User: The target is a PepSY domain-containing protein from Sphingomonadaceae, and the binder is a nanobody. What chemical problem does the site pose?

Target: MINLNDASRRSALFRAIRDAGLACQNVIQAERLPDEKEGPVWRAQCEDKSYHLVIVQADGTANVVSRTR

Starting nanobody: QVQLVESGGGLVQVGGSLRLSCVVSGSILSFYDMGWYRQAPGKRREMVADIYSDGSTNYAGSVKGRFTISRDNAKKTSYLQMNNVKPEDTGVYYCRLSSLADYWGQGTQVTVSS

This is the structural model for those sequences.
């Protein structure tokens, strides 16, 4: 079970989304989704209500996919 | 591939001191917490100390005042300074790193001799 404290989690998601070149002022909500083949999947909501999936890969990097919901 | 490698375990006399190190290799996302857990034979793995991304710490009551966790972000390393050790501190000590994923080391044995 991942036990990253909430502040660290939101900061990590924010950084991953921004490093992927996507607009996000702040991550206001995060939800752990079922793992995919590569690893943990997080659904992040940014302050502007945009949504992104952050998929942690086996090499420790993140793949980010934008979502409408 | 992310790996956590503990070192510094061994035999220590009651009342003595020991310092554990955990070095992270591989790529790690920004903003991660680190920690130390331990497991004695026949017992569940228990938290010993956590150090968060912002540098704040949390300790199990049984080690507060005797153990100190610290980190060196440039070296991607955490340390556990164990002072005034007791027989109850005997066990395998595991390094943990929590990012958006969770990682564990293989563990290092600490044995407190009377």
């Amino acid at each position: 079970m991942i036990n990253l404290n909430d502040a660290s989690r939101r900061s990590a998601l924010f950084r991953a989304i921004r490093d992927a070149g996507l607009a996000c002022q702040n991550v206001i909500q995060a939800e752990r989704l079922p793992d995919e083949k590569e690893g943990p999947v997080w659904r992040a909501q940014c302050e502007d209500k945009s949504y992104h999936l952050v998929i942690v890969q086996a090499d420790g990097t993140a793949n980010v996919v934008s979502r409408t919901r | 591939q992310v790996q956590l490698v503990e070192s510094g375990g061994g035999l220590v006399q009651v009342g003595g001191s020991l310092r554990l190190s955990c070095v992270v290799s591989g790529s790690i996302l920004s903003f991660y917490d680190m920690g130390w857990y331990r497991q004695a034979p026949g017992k569940r793995r228990e938290m010993v100390a956590d150090i968060y991304s912002d540098g704040s710490t949390n300790y199990a009551g049984s080690v507060k005042g005797r153990f100190t966790i610290s980190r060196d972000n440039a070296k991607k390393t955490s340390y556990l300074q164990m002072n005034n050790v007791k027989p109850e501190d005997t066990g395998v000590y595991y390094c943990r790193l929590s990012s958006l994923a969770d990682y564990w080391g293989q563990g290092t044995q600490v044995t407190v001799s009377s």

Model: The site mixes nonpolar side chains, charged groups and backbone across helix, strand and loop. A binder must cover the greasy parts without burying polar groups unpaired. All structures and binding effects here come from computation, not experiment. Numbering runs sequentially along each chain, following no antibody scheme.

User: Is D33→E with R96→G predicted to strengthen or weaken binding?

Model: It is predicted to weaken it. In the starting design, D33 in CDR1 lies against target L4 and hydrogen-bonds to S8 and the N5 backbone, while R96 in CDR3 meets target N3. The candidate has no reliable placement, and neither replacement can be blamed alone.

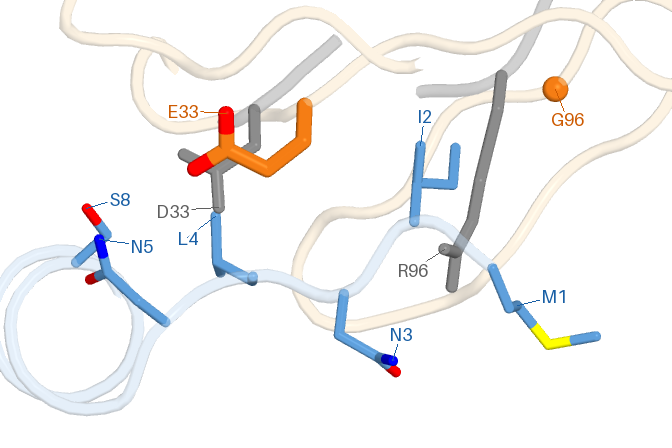
D33→E and R96→G beside target M1 through N5 and S8, with old side chains gray, new ones orange and target residues blue. In every panel, a dashed line is a polar contact in that particular model; the description keeps to bonds found in a majority of the models.

User: After S98→P, L100→F and A101→G, how well does the nanobody bind?

Model: Probably far less well. In CDR3, S98 grazes target L4, A101 rests on target P40, and L100 nestles among target A12, L13, W42 and V56, its backbone hydrogen-bonding to W42. The new arrangement is uncertain; a bulkier ring or altered loop flexibility may spoil that fit.

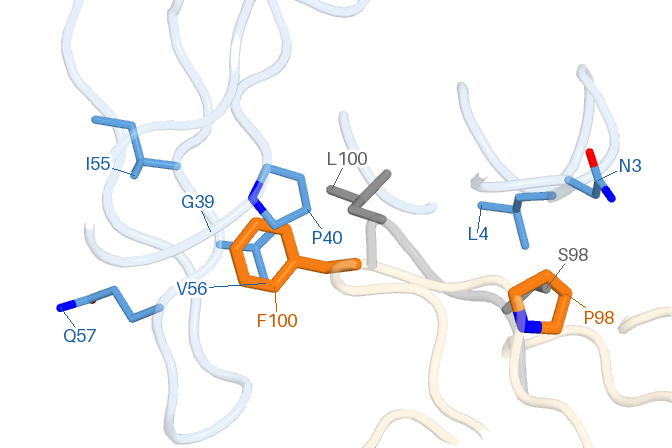
L100→F and S98→P overlaid on the earlier pose, near target L4, P40 and V56.

User: Describe the change in predicted affinity from S30→R and S53→K.

Model: Predicted affinity falls sharply. S30 in CDR1 sits against target R15, and S53 in CDR2 brushes target S8. Repulsion between arginines is plausible, but there is no dependable model to confirm it.

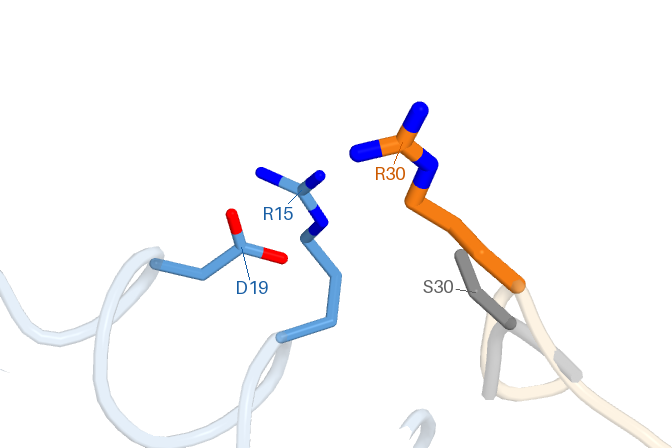
S30→R near target R15 and D19.

User: Do L29→I and S30→P compromise recognition?

Model: No, predicted recognition improves, and this candidate becomes the current lead. In CDR1, L29 touches target T61, whereas I29 reaches target A12 and A62. P30 keeps the contact with target R15. Isoleucine may fit better between the alanines, and proline may steady the loop.

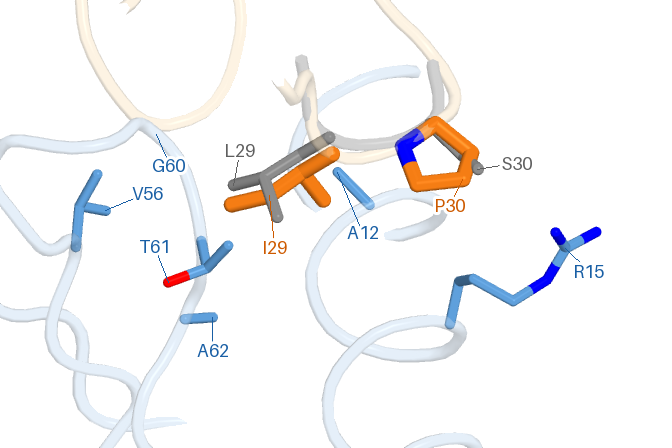
L29→I and S30→P near target A12, R15, T61 and A62.

User: Could D50→E, S53→V and L100→I cost the binder some grip?

Model: Yes, the modelled grip loosens. In CDR2, E50 skims target L4 where D50 has no stable partner, and V53 trades a hydrogen bond to target S8 for simple packing. I100 keeps leucine's contacts except target A12. Either loss could contribute.

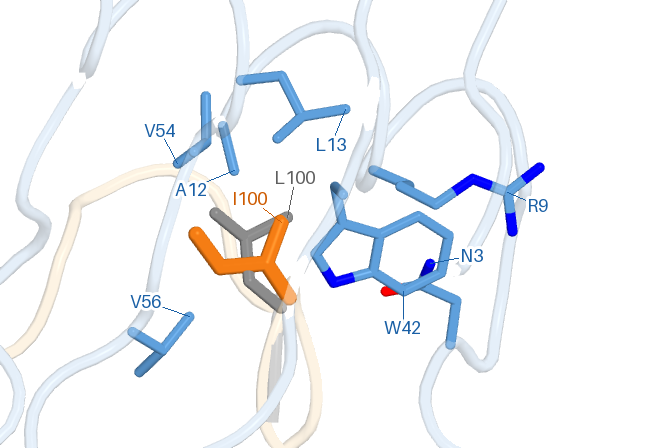
L100→I among target A12, L13, W42 and V56.

User: Are G35→S, S98→L and S99→G expected to strengthen or weaken binding?

Model: They are expected to strengthen it greatly, and all join the current lead. None of the old residues holds a lasting contact. Now S35 in CDR1 meets target I2, L98 covers target I2, N3 and L4, and neighbouring G99 grazes L4. Burying this largely nonpolar stretch probably helps. Binder V2 and S27 also gain backbone hydrogen bonds to target A58 and D59 respectively, although D33 loses its bond to target S8 and L100 leaves target V56.

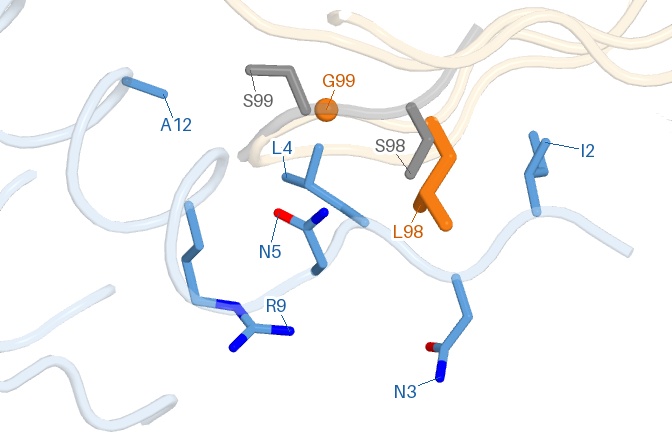
S98→L and S99→G beside target I2, N3 and L4.

User: How well does it bind after I29→Q and D50→M?

Model: Probably much less well. Q29 keeps target A62 and hydrogen-bonds to the G60 backbone, but gives up A12. M50 loses aspartate's contact with target I2, which L98 also releases. The new bond apparently cannot offset the lost packing.

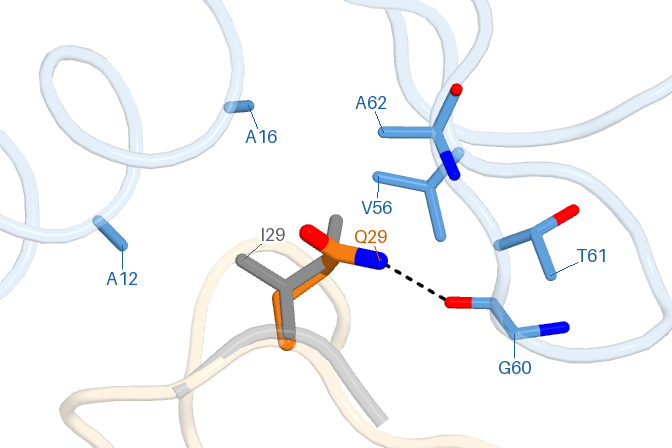
I29→Q near target A12, G60 and A62.

User: What happens to predicted affinity with F31→Y and A101→V?

Model: Predicted affinity drops steeply. F31 in CDR1 lies along target S8, S11 and A12, and A101 against target P40. Both replacements add bulk where room may be scarce, though the resulting complex is too uncertain to tell.

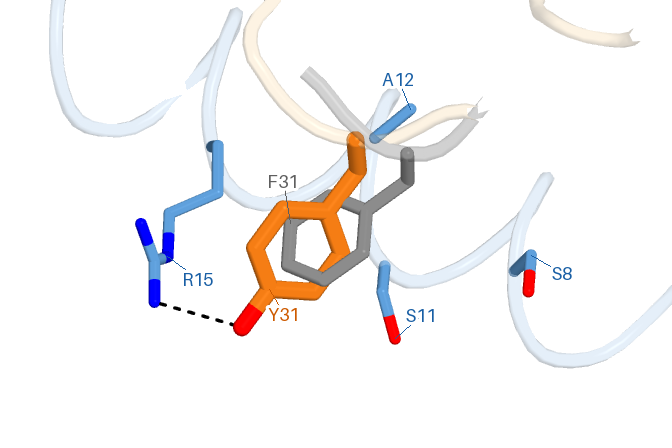
F31→Y beside target S8, S11, A12 and R15.

User: Do S53→T and Y103→K compromise recognition?

Model: Yes, predicted recognition suffers badly, and no convincing pose emerges. S53 only brushes target S8, as Y103 in CDR3 does target V56 and G60. Such light contacts do not explain the loss.

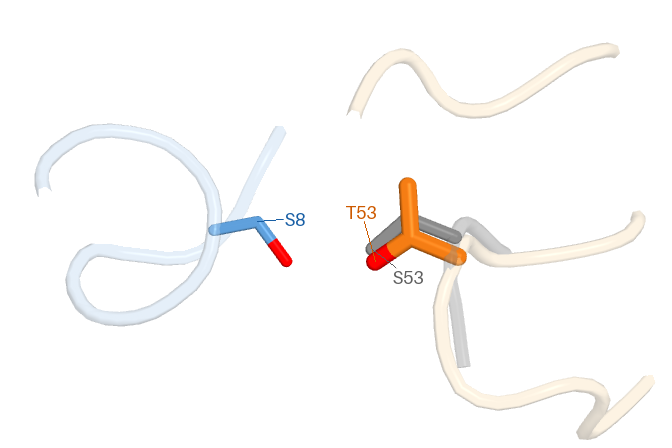
S53→T overlaid on the earlier pose, beside target S8.

User: Could D50→E and L100→D cost it some grip?

Model: Yes, the predicted grip loosens greatly. D50 leans on target I2, and L100 on target A12, L13 and W42. The candidate cannot be placed reliably, but a carboxylate would likely be costly in leucine's nonpolar surroundings.

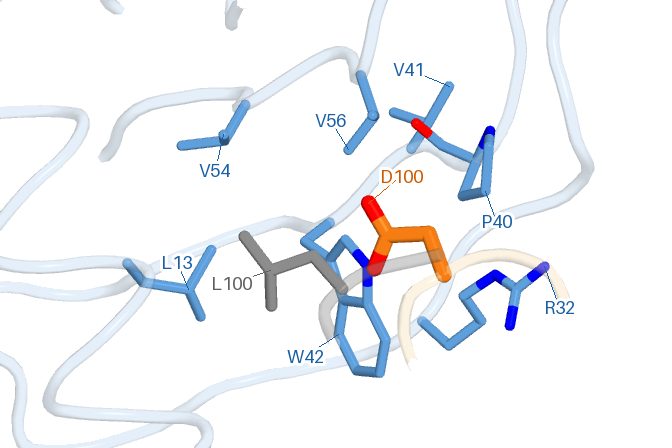
L100→D overlaid on the earlier pose, near target L13, W42 and V56.

User: Is I29→S with P30→S predicted to strengthen or weaken binding?

Model: It is predicted to weaken it severely. I29 spans target A12 and A62, while P30 meets target R15. Serines offer less nonpolar surface and more flexibility, a possible cause, though no trustworthy structure shows it.

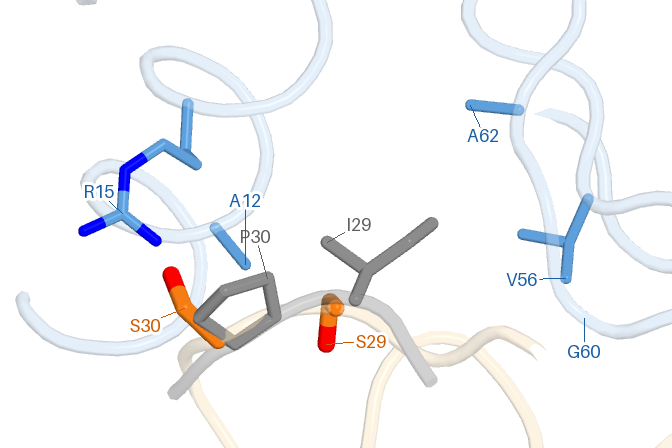
I29→S and P30→S overlaid on the earlier pose, near target A12, R15 and A62.

User: After S27→H, I29→Y and S53→T, how well does it bind?

Model: Probably better, making this the current lead. H27 in CDR1 retains serine's backbone bond to target D59 and contact with G60, adding a hydrogen bond to the G60 backbone and packing against T61. Y29 leaves target A12 to spread over R15, A16, T61 and A62, hydrogen-bonding to the A62 backbone. Both rings seem useful for combining broad packing with a polar group. L100 regains target V56, while T53 still only grazes target S8.

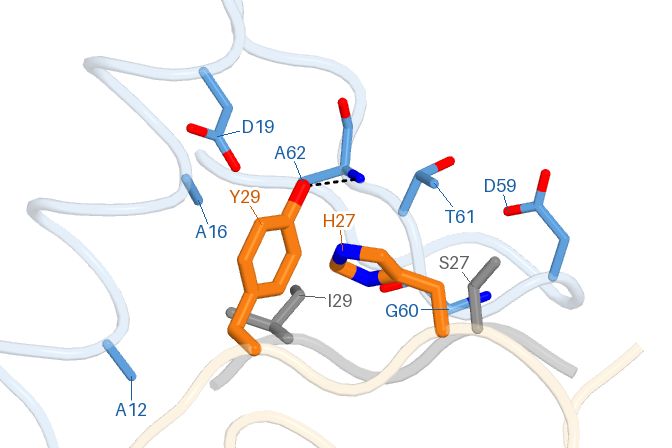
I29→Y and S27→H near target A16 and D59 through A62.

User: Describe the change in predicted affinity from D33→S and R96→I.

Model: Predicted affinity falls a long way. In the current lead, both residues touch target I2, and D33 also meets target L4 and bonds to its backbone. S33 scarcely reaches L4, and I96 finds no stable partner. S35 loses target I2 and D50 its bond to target M1, suggesting that these contacts support one another.

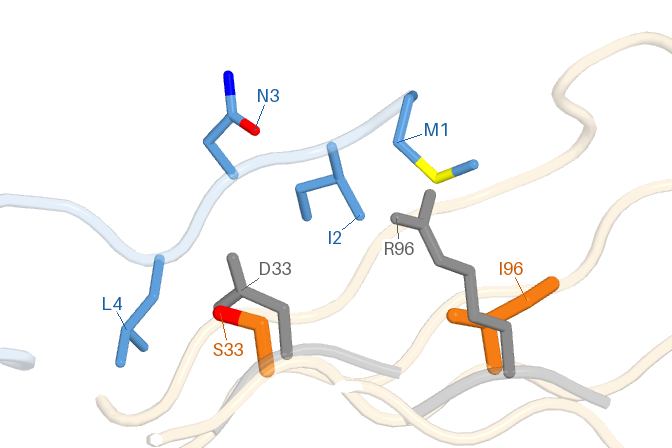
D33→S and R96→I beside target M1 through L4.

User: Do D50→L and L98→M compromise recognition?

Model: Yes, severely, according to the prediction. D50 contacts target M1 and I2 and hydrogen-bonds to the M1 backbone, which leucine's side chain cannot do; L50 merely skims target N3. M98 reduces leucine's coverage of target I2, N3 and L4 to a light touch on I2. D33 also loses its bond to target L4.

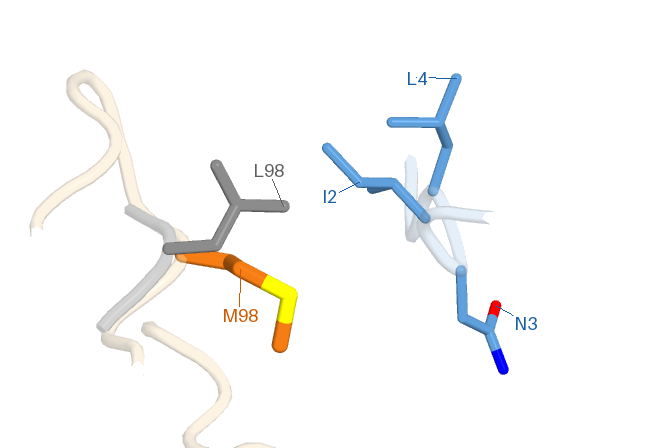
L98→M beside target I2, N3 and L4.

User: Could H27→S, Y29→S and L98→D cost it some grip?

Model: Yes, the computed grip is far looser, and the binder shifts. The serines lose the rings' packing and hydrogen bonds, with S27 just brushing target D59 through T61 and S29 target A12. D98 abandons target I2 through L4 for a salt bridge with R9, apparently poor compensation.

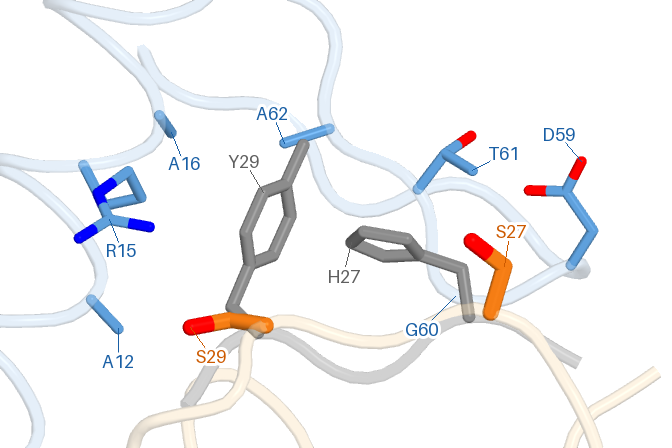
Y29→S and H27→S near target A12, R15 and D59 through A62.

User: Are Y32→F, Y52→R and Y103→Q predicted to strengthen or weaken binding?

Model: They are predicted to weaken it greatly, leaving the pose unresolved. Y52 in CDR2 rests on target I2, whereas Y32 in CDR1 only grazes target L4, and Y103 target V56 and G60. Exchanging a ring for a charge beside I2 may hurt, but that effect is not isolated.

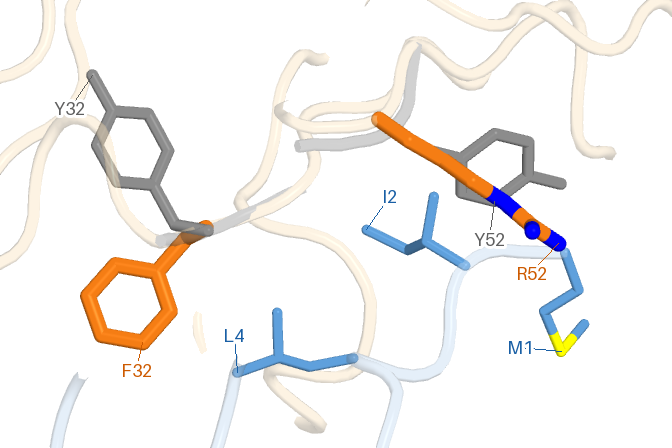
Y32→F and Y52→R overlaid on the earlier pose, near target M1, I2 and L4.

User: Which candidate is best overall?

Model: The one carrying S27→H, L29→Y, S30→P, G35→S, S53→T, S98→L and S99→G. It is predicted to bind far better than the start, with a confidently modelled interface.

Its sequence: QVQLVESGGGLVQVGGSLRLSCVVSGHIYPFYDMSWYRQAPGKRREMVADIYTDGSTNYAGSVKGRFTISRDNAKKTSYLQMNNVKPEDTGVYYCRLLGLADYWGQGTQVTVSS

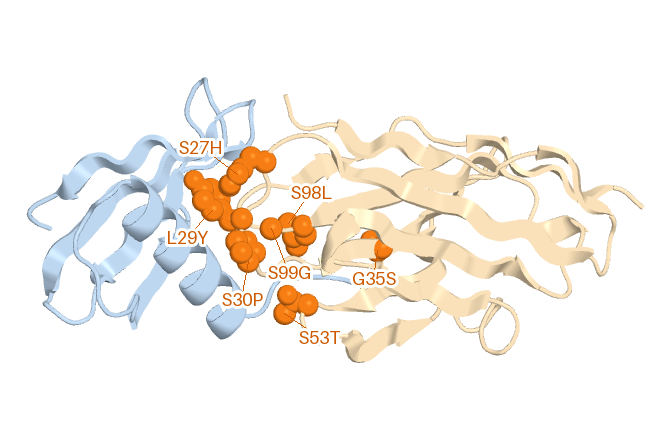
The final complex, with the target pale blue, the binder pale orange and side chains that differ from the start as orange spheres.

User: What does this target want from a binder?

Model: The predictions favor nonpolar packing supported by hydrogen bonds to the target's backbone, though grouped replacements make each preference an inference.

Target M1 through L4 suits leucine at binder position 98, with S35, Y52 and R96 around target I2, and aspartates at 33 and 50 bonding to backbone. Target A12, L13, W42 and V56 suit leucine at 100, with small A101 beside target P40. The target's helix and its A58 through A62 stretch favor hydrogen-bonding rings at 27 and 29, proline at 30 and phenylalanine at 31, while binder Q1 and V2 add bonds to backbone.

The predictions argue against charge at 98 or 100, serine at 29, extra bulk at 31 and 101 together, and replacing either aspartate, even with glutamate.